Antibody Fv substitutions against a bacterial HicB family protein

The target, a HicB family protein: MNNVIEIDGHKAVVSLDPDIGLLRGEFLGLNGGADFYGESIDALRKEGATSLAVFLDMCAEKGIAPYREFSGKFNLRLDPKLHEAAVIAARAEDKSLNEWITDVIAEAAER

The starting Fv: VH: QVQLQESGPGLVKPSQTLSLTCSFSGFSLSTPGMQVGWIRQPSGKGLEWLAYILSQDTKVYNPSLKSRLTISKDTSKNQVSLKITSVTAADTAVYFCARVEMNAFAYWGQGTLVTVSS VL: DIQMTQSTSSLSASVGDRVTITCRASQRIDKRLAWYQQKPGKAVKLLIYYADNLYSGVPSRFSGSGSGTDYTLTISSLQQEDFATYFCQQSESLPPTFGQGTKLEIK

The predicted pose of the binder on its target:
């Protein structure tokens, strides 16, 4: 099941907020917040299109870059046993630890 | 110039309904993507979010208060209203309305004090 | 609910000082954090959104930083008009929640 939708060429994650009792949408990769809410998928899509358009218009007006940039670098802290297991698995596949972790992440993110 | 101003009763008796109004200038509630929220601050305490009203008239309430809150808008008067039923002394606070931009409260009114007292 | 903690309730400083105010979230909030300035009798002002973006019209001596659960507002050279109460606010989940505030007082 895919909880990612596309609105005007932008991907958003959809979830149900049980305490609020609404569907929630959150755009991926924006340099700021443009969250949106709706009682149905149709209402959610309308709110999302509006929220995105307003966010982009404000960015243009204020001279703000609308999208986050990701360096591709981050820190990972693992249990020592898991760290050793990853090193061993990477070597078994003739990969660096970075390559092996990258492949694992790529496969998991596609699901 | 974006400006918001709260209006309220000042004094309300316990068990009654508190009614608040937020009036706007410098923008219209009919503008697409308009989002307004209500926040309150009890004396010497932190801020508490109460509700949002979004474009398409979608209403979002703080779950801890949802059963007592009603938010609405009147686009012809350029106003947003908040009602809180069955008030107690715990509802004594300064009440703010604010316009939301980028998930932050970008423009605030100056606040209106409401005291709940016998 | 995500709890926002500002461990320092009051801070004394002099004009020209570098001041830092900290805010901690009870769980990770992915930089979905704003900073506000509150003065008696005045409208609250948004200073910083998304942890480190300076809002339009805010003096450049204000800056924000942080990630995960720990966030900081910095005033690089304190001015007379900066004596106020400062709040953080998370927007990662509803309800949006605020820190209790840090009052910055003249020494």
């Amino acid at each position: 099941m895919n909880n990612v939708i596309e609105i005007d060429g932008h991907k958003a994650v959809v979830s149900l907020d049980p305490d609020i009792g609404l569907l929630r949408g959150e755009f991926l990769g924006l340099n700021g917040g443009a969250d949106f809410y709706g009682e149905s998928i149709d209402a959610l899509r309308k709110e999302g299109a509006t929220s995105l358009a307003v966010f982009l218009d404000m960015c243009a007006e204020k001279g703000i870059a609308p999208y986050r940039e990701f360096s591709g670098k981050f820190n990972l802290r693992l249990d020592p046993k898991l760290h050793e297991a990853a090193v061993i698995a990477a070597r078994a596949e003739d990969k660096s630890l970075n390559e092996w972790i990258t492949d694992v992440i790529a496969e998991a993110a596609e699901r | 110039q974006v400006q918001l101003q709260e209006s309220g009763p000042g004094l309300v008796k316990p068990s009654q309904t508190l009614s608040l109004t937020c009036s706007f200038s410098g923008f219209s509630l009919s503008t697409p993507g308009m989002q307004v929220g209500w926040i309150r601050q009890p004396s010497g305490k932190g801020l508490e979010w109460l509700a949002y009203i979004l474009s398409q008239d979608t209403k979002v309430y703080n779950p801890s208060l949802k059963s007592r809150l009603t938010i609405s808008k009147d686009t012809s008067k350029n106003q947003v209203s908040l009602k809180i039923t069955s008030v107690t002394a715990a509802d004594t606070a300064v009440y703010f309305c604010a316009r939301v931009e980028m998930n932050a409260f970008a423009y605030w009114g100056q606040g209106t004090l409401v005291t709940v007292s016998s | 609910d995500i709890q926002m903690t500002q461990s320092t309730s009051s801070l004394s400083a002099s004009v020209g000082d570098r001041v830092t105010i900290t805010c901690r979230a009870s769980q990770r909030i992915d930089k979905r954090l704003a900073w506000y300035q509150q003065k008696p009798g005045k409208a609250v002002k948004l200073l910083i959104y998304y942890a480190d973006n300076l809002y339009s019209g805010v003096p450049s001596r204000f800056s924000g930083s942080g990630s995960g659960t720990d966030y900081t507002l910095t005033i690089s050279s304190l001015q007379q008009e900066d004596f106020a109460t400062y709040f953080c606010q998370q927007s990662e989940s509803l309800p949006p929640t605020f820190g209790q505030g840090t009052k910055l007082e003249i020494k």

The starting Fv covered an acidic stretch of the target (Glu26, Asp35), two hydrophobic patches (Ile20, Leu22 and Tyr37; Phe55 and Met58) and Glu47 on a helix. Numbering runs sequentially along each chain, with Fv residues marked heavy-chain or light-chain. Every structure and effect on binding here was computed rather than measured. Each trial modified the best design so far, called the parent sequence.

In trial 1, changing light-chain glutamate 92 to aspartate seemed to do nothing for predicted binding. This CDR-L3 residue kept its backbone hydrogen bond to target Arg24, and the shorter acid still lay near the like charge of target Glu26. The parent sequence was retained.

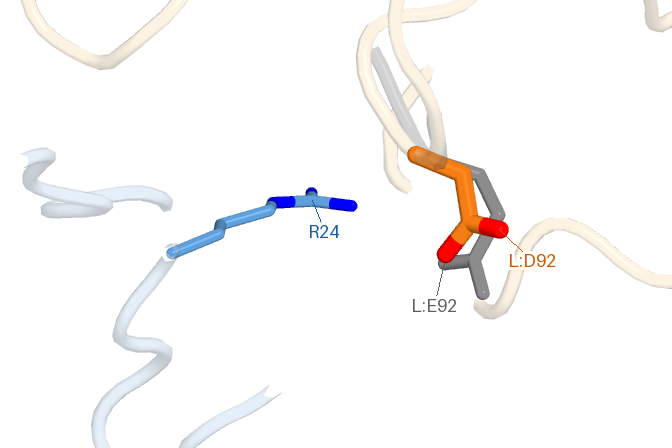
Light-chain glutamate 92 to aspartate, with the old side chain gray, the new one orange and target Arg24 blue. Only one of the repeated predictions is pictured each time, with dashes for its possible hydrogen bonds; some don't hold up in repeat predictions, and the text doesn't count them.

Trial 2 changed heavy-chain glutamine 56 to lysine, and predicted affinity was essentially unchanged. The lysine, in CDR-H2, still lay against target Glu47 and added a salt bridge, but heavy-chain Ser55 lost its hydrogen bond to that glutamate, perhaps cancelling the gain. The substitution was dropped.

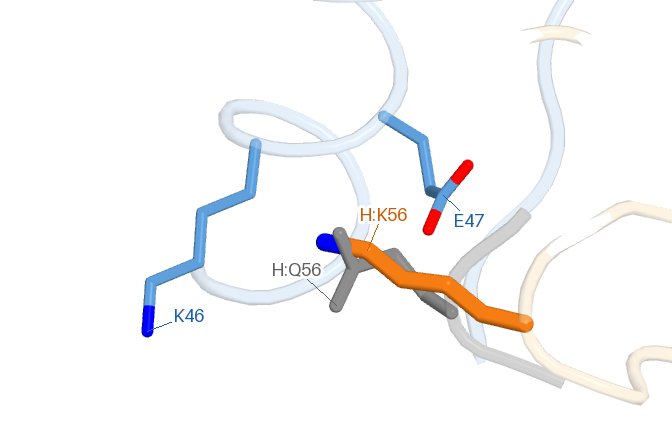
Heavy-chain glutamine 56 to lysine, beside target Lys46 and Glu47.

Trial 3 introduced heavy-chain glutamine 56 to glycine and light-chain glutamate 92 to lysine, and the prediction was tighter binding. The glycine gave up most contact with target Glu47. The lysine kept the backbone bond to target Arg24 and replaced repulsion from Glu26 with a salt bridge. That reversal is a plausible explanation, although neither substitution was tested alone. Both entered the parent sequence.

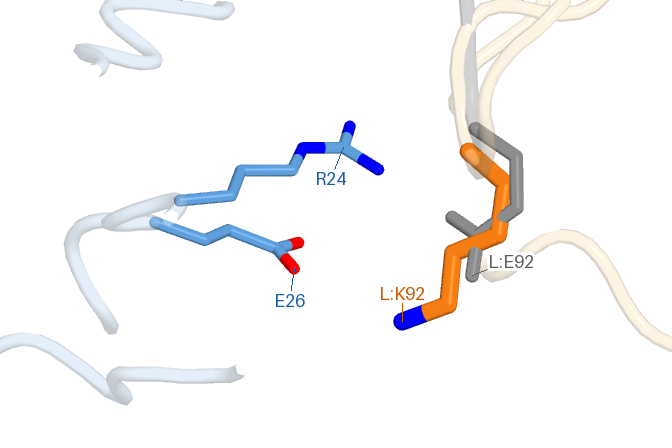
Light-chain glutamate 92 to lysine, beside target Arg24 and Glu26.

The trial 4 variant, with heavy-chain proline 32 to tyrosine, heavy-chain valine 60 to leucine and light-chain arginine 32 to tyrosine, was predicted to bind less tightly than the parent sequence. Heavy-chain Tyr32 gained a hydrogen bond to target Thr50, while the leucine traded target Ile20 and Leu22 for Tyr37. Light-chain Tyr32 offered target Glu26 a hydrogen bond in place of a salt bridge. Losing that charge pair or the valine's packing may have outweighed the gains, and none was kept.

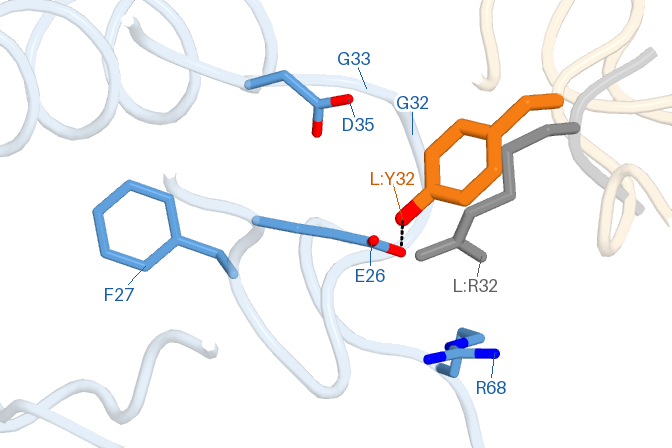
Light-chain arginine 32 to tyrosine, near target Glu26, Gly33 and Asp35.

With light-chain asparagine 53 changed to serine in trial 5, the complex was expected to be less stable. The CDR-L2 asparagine had hydrogen-bonded to both the side chain and backbone of target Asn31. Serine kept only the side-chain bond, probably for lack of reach, so asparagine stayed.

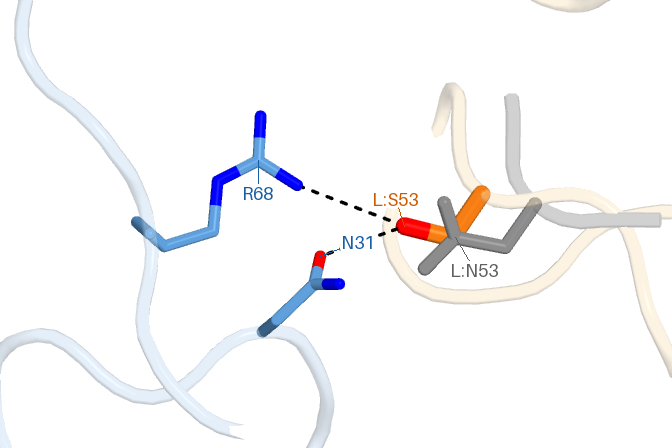
Light-chain asparagine 53 to serine, near target Asn31 and Arg68.

In trial 6, changing light-chain tyrosine 55 to glutamine seemed to help predicted binding. Both side chains only grazed target Lys62, so the local contacts did not explain the gain. Elsewhere, heavy-chain Met102 reached target Cys59 and light-chain Tyr50 hydrogen-bonded to the backbone of target Leu30, suggesting an indirect effect. The glutamine was carried forward.

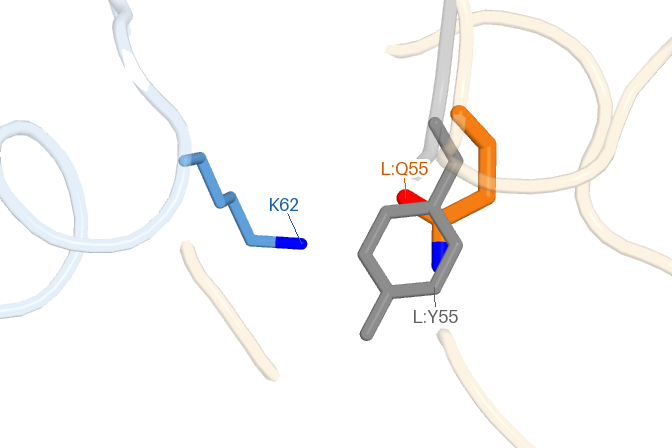
Light-chain tyrosine 55 to glutamine, beside target Lys62.

Trial 7 combined heavy-chain glycine 33 to arginine, light-chain tyrosine 50 to leucine and light-chain leucine 94 to isoleucine, and predicted affinity was about the same. The arginine added hydrogen bonds to target Ser51 and the Asp35 backbone, while removing the tyrosine cost those to target Arg68 and the Leu30 backbone. The isoleucine preserved packing against target Ile20 and Tyr37. Gains and losses may have balanced, and the parent sequence stood.

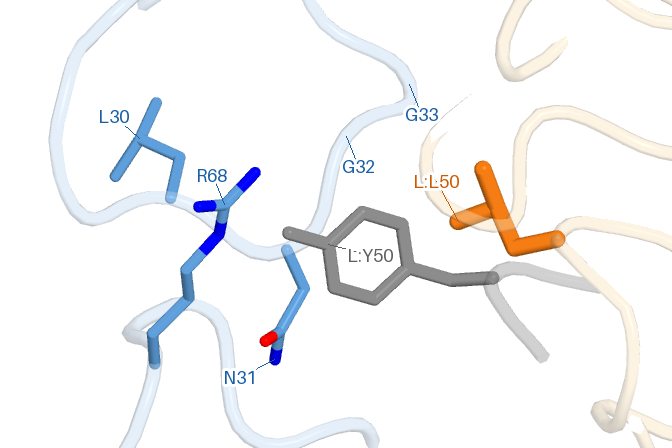
Light-chain tyrosine 50 to leucine, near target Leu30 through Gly33 and Arg68.

Trial 8 introduced heavy-chain glycine 56 to aspartate, and the prediction was much looser binding. The glycine had made no lasting contact, and the variant could not be placed reliably on the target. Repulsion from target Glu47 would fit the tolerance of glutamine, lysine and glycine here, but remains an inference. Glycine stayed.

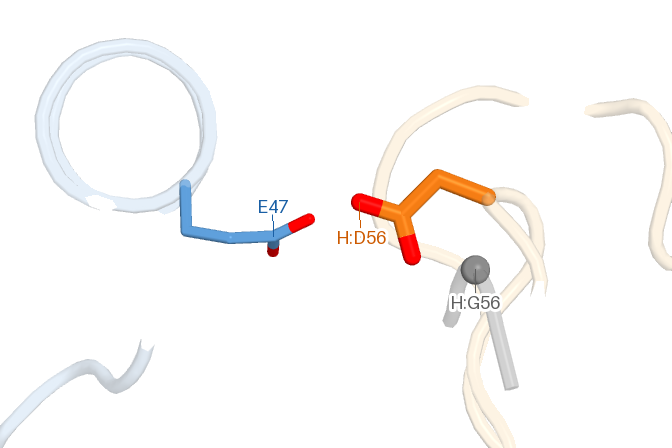
Heavy-chain glycine 56 to aspartate, with target Glu47.

The trial 9 variant, with heavy-chain glutamate 101 to glutamine, light-chain asparagine 53 to threonine and light-chain lysine 92 to arginine, was predicted to bind about as tightly as the parent sequence. The glutamine lost a salt bridge to target Lys62 and most contact with Met58, and the threonine let go of target Asn31. The arginine maintained the bridge to target Glu26. The contacts did not explain why the losses cost so little, and the set was not adopted.

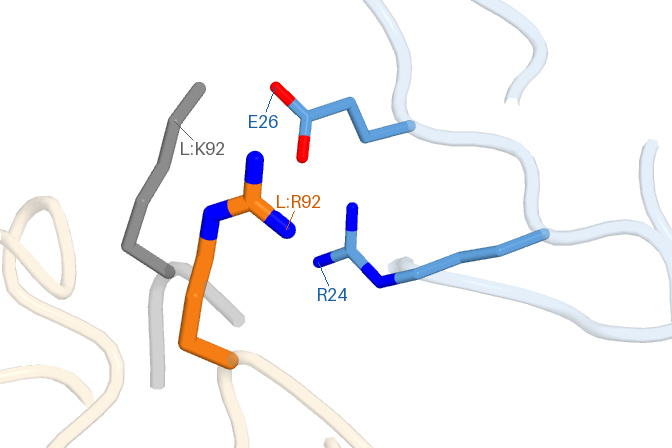
Light-chain lysine 92 to arginine, beside target Arg24 and Glu26.

With heavy-chain asparagine 103 to aspartate and light-chain serine 91 to tyrosine in trial 10, the complex was expected to be about as stable as before. The aspartate, in CDR-H3, preserved the hydrogen bonds to the backbone of target Ala34 and Asp35, so its similar shape may have mattered more than the like charge nearby. The tyrosine kept the serine's backbone bond to target Arg24. Neither was carried forward.

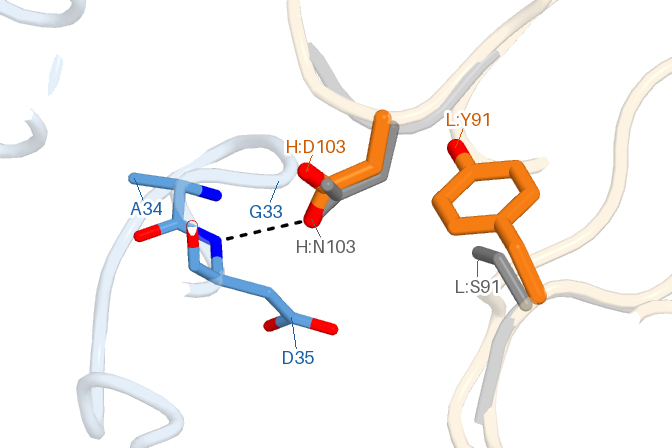
Heavy-chain asparagine 103 to aspartate and light-chain serine 91 to tyrosine, with target Gly33, Ala34 and Asp35.

In trial 11, changing heavy-chain serine 55 to tyrosine and heavy-chain asparagine 103 to arginine seemed to hurt predicted binding. The tyrosine, like the serine, only brushed the target. The arginine left target Gly33 through Asp35 for Tyr37, the Fv shifted, and heavy-chain Glu101 lost target Met58 and Lys62. Arginine was probably too long for the asparagine's niche. Both substitutions were discarded.

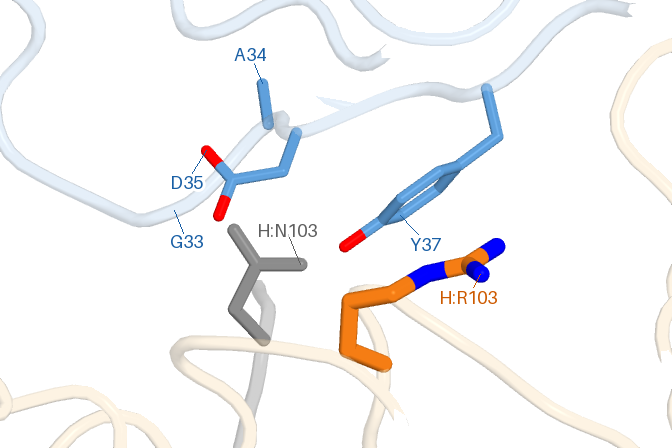
Heavy-chain asparagine 103 to arginine, with target Gly33, Ala34, Asp35 and Tyr37.

Trial 12 combined heavy-chain leucine 54 to valine, heavy-chain asparagine 103 to arginine and light-chain serine 93 to glutamine, and predicted affinity was sharply reduced. The valine lost the leucine's contact with target Tyr37. The arginine lay against that ring and kept a bond to the target backbone at Asp35 but not Ala34. Although the glutamine gained a hydrogen bond to target Arg24, the Fv again shifted and heavy-chain Glu101 lost its partners. The repeat cast suspicion on the arginine without isolating it, and the parent sequence stood.

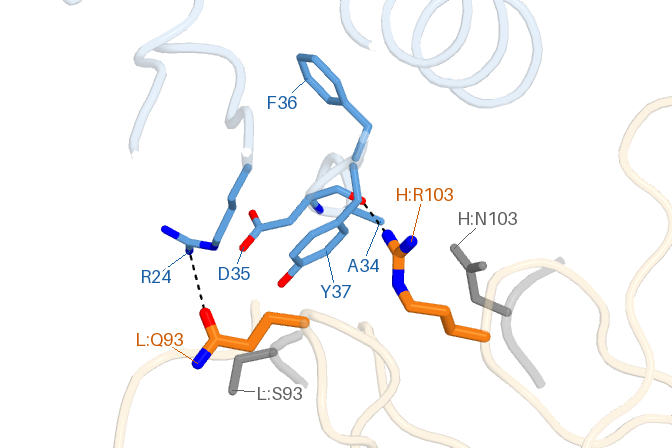
Heavy-chain asparagine 103 to arginine and light-chain serine 93 to glutamine, with the old binder overlaid on the new pose near target Arg24, Asp35 and Tyr37.

Trial 13 introduced light-chain serine 91 to tyrosine, lysine 92 to arginine and serine 93 to histidine, and the prediction was tighter binding. The arginine kept the salt bridge to target Glu26 and also packed against it, despite approaching the like charge of target Arg24. The tyrosine lost the backbone bond to Arg24, and the histidine only grazed target Asp17. The tyrosine and arginine had each appeared in a neutral trial, so the gain may have depended on the histidine or the combination. All three were kept.

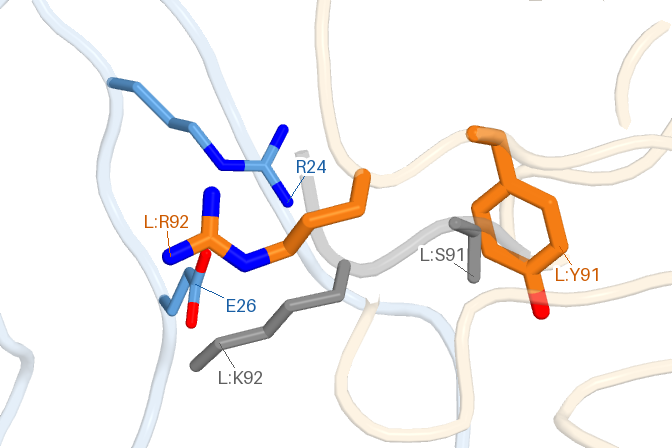
Light-chain lysine 92 to arginine and serine 91 to tyrosine, beside target Arg24 and Glu26.

The trial 14 variant, with light-chain tyrosine 91 to aspartate, arginine 92 to proline and leucine 94 to phenylalanine, was predicted to bind less tightly than the parent sequence. The aspartate sat near the like charge of target Asp35, and the proline removed the bridge to Glu26. The phenylalanine traded target Tyr37 for Arg24 and lost a backbone bond to Asp17. A more negative loop probably suited this acidic surface poorly, and none was kept.

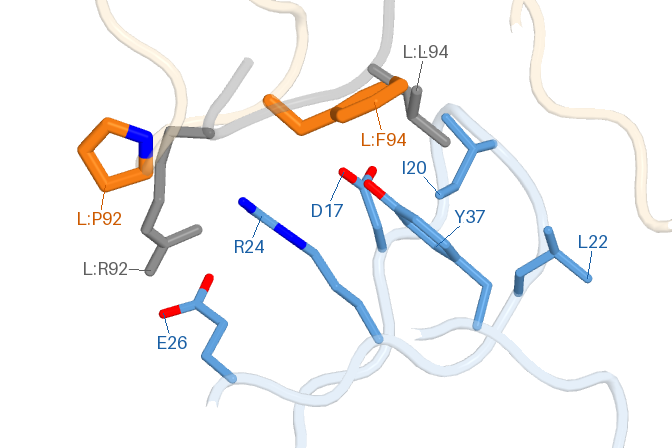
Light-chain leucine 94 to phenylalanine and arginine 92 to proline, near target Ile20, Arg24, Glu26 and Tyr37.

With heavy-chain methionine 102 to tyrosine and light-chain tyrosine 50 to methionine in trial 15, the complex was expected to be far less stable. Heavy-chain Tyr102 held target Met58 but lost Phe55, and light-chain Met50 held target Gly32 but lost Asn31. Since light-chain Tyr50 had been replaced without net cost in trial 7, the rigid ring at heavy-chain 102 was the likelier cause, though unproven. Both were dropped.

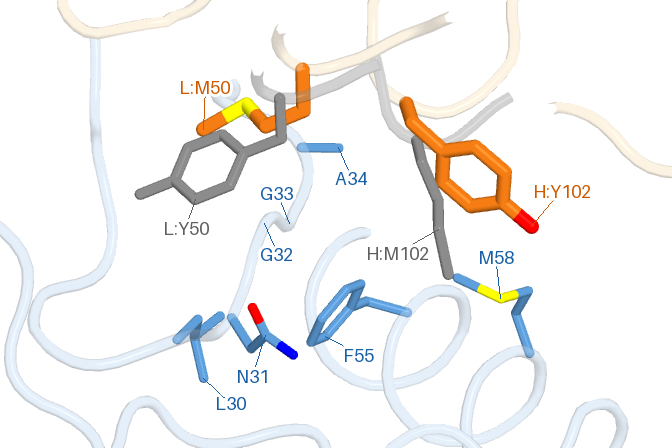
Heavy-chain methionine 102 to tyrosine and light-chain tyrosine 50 to methionine, near target Asn31, Gly32, Phe55 and Met58.

The best design came from trial 13 and was predicted to bind far better than the start, with a confidently modelled interface. It carried heavy-chain Gly56 and light-chain Gln55, Tyr91, Arg92 and His93.

Its sequence: VH: QVQLQESGPGLVKPSQTLSLTCSFSGFSLSTPGMQVGWIRQPSGKGLEWLAYILSGDTKVYNPSLKSRLTISKDTSKNQVSLKITSVTAADTAVYFCARVEMNAFAYWGQGTLVTVSS VL: DIQMTQSTSSLSASVGDRVTITCRASQRIDKRLAWYQQKPGKAVKLLIYYADNLQSGVPSRFSGSGSGTDYTLTISSLQQEDFATYFCQQYRHLPPTFGQGTKLEIK

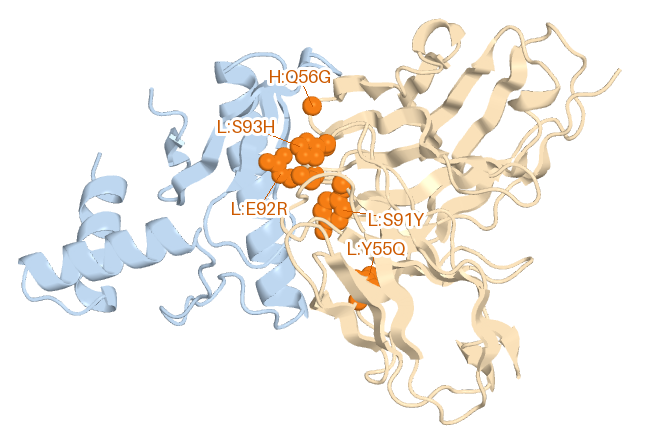
The whole final complex, with the target pale blue, the Fv pale orange and side chains that differ from the start as orange spheres.

The predictions favored positive side chains at light-chain 32 and 92, facing the target's Glu26 and Asp35 patch. In CDR-H3 they favored a flexible hydrophobic residue at heavy-chain 102 against target Phe55 and Met58, and a short hydrogen-bonding one at 103 against the Ala34 and Asp35 backbone. Heavy-chain Leu54 and Val60 and light-chain Leu94 supplied aliphatic cover for target Ile20 and Tyr37. Single substitutions supported asparagine over serine at light-chain 53 and glutamine over tyrosine at light-chain 55. The clearest thing to avoid was aspartate at heavy-chain 56, near target Glu47. On the weaker evidence of combined substitutions, the predictions also disfavored tyrosine at heavy-chain 102, arginine at heavy-chain 103 and the loss of either positive charge facing target Glu26.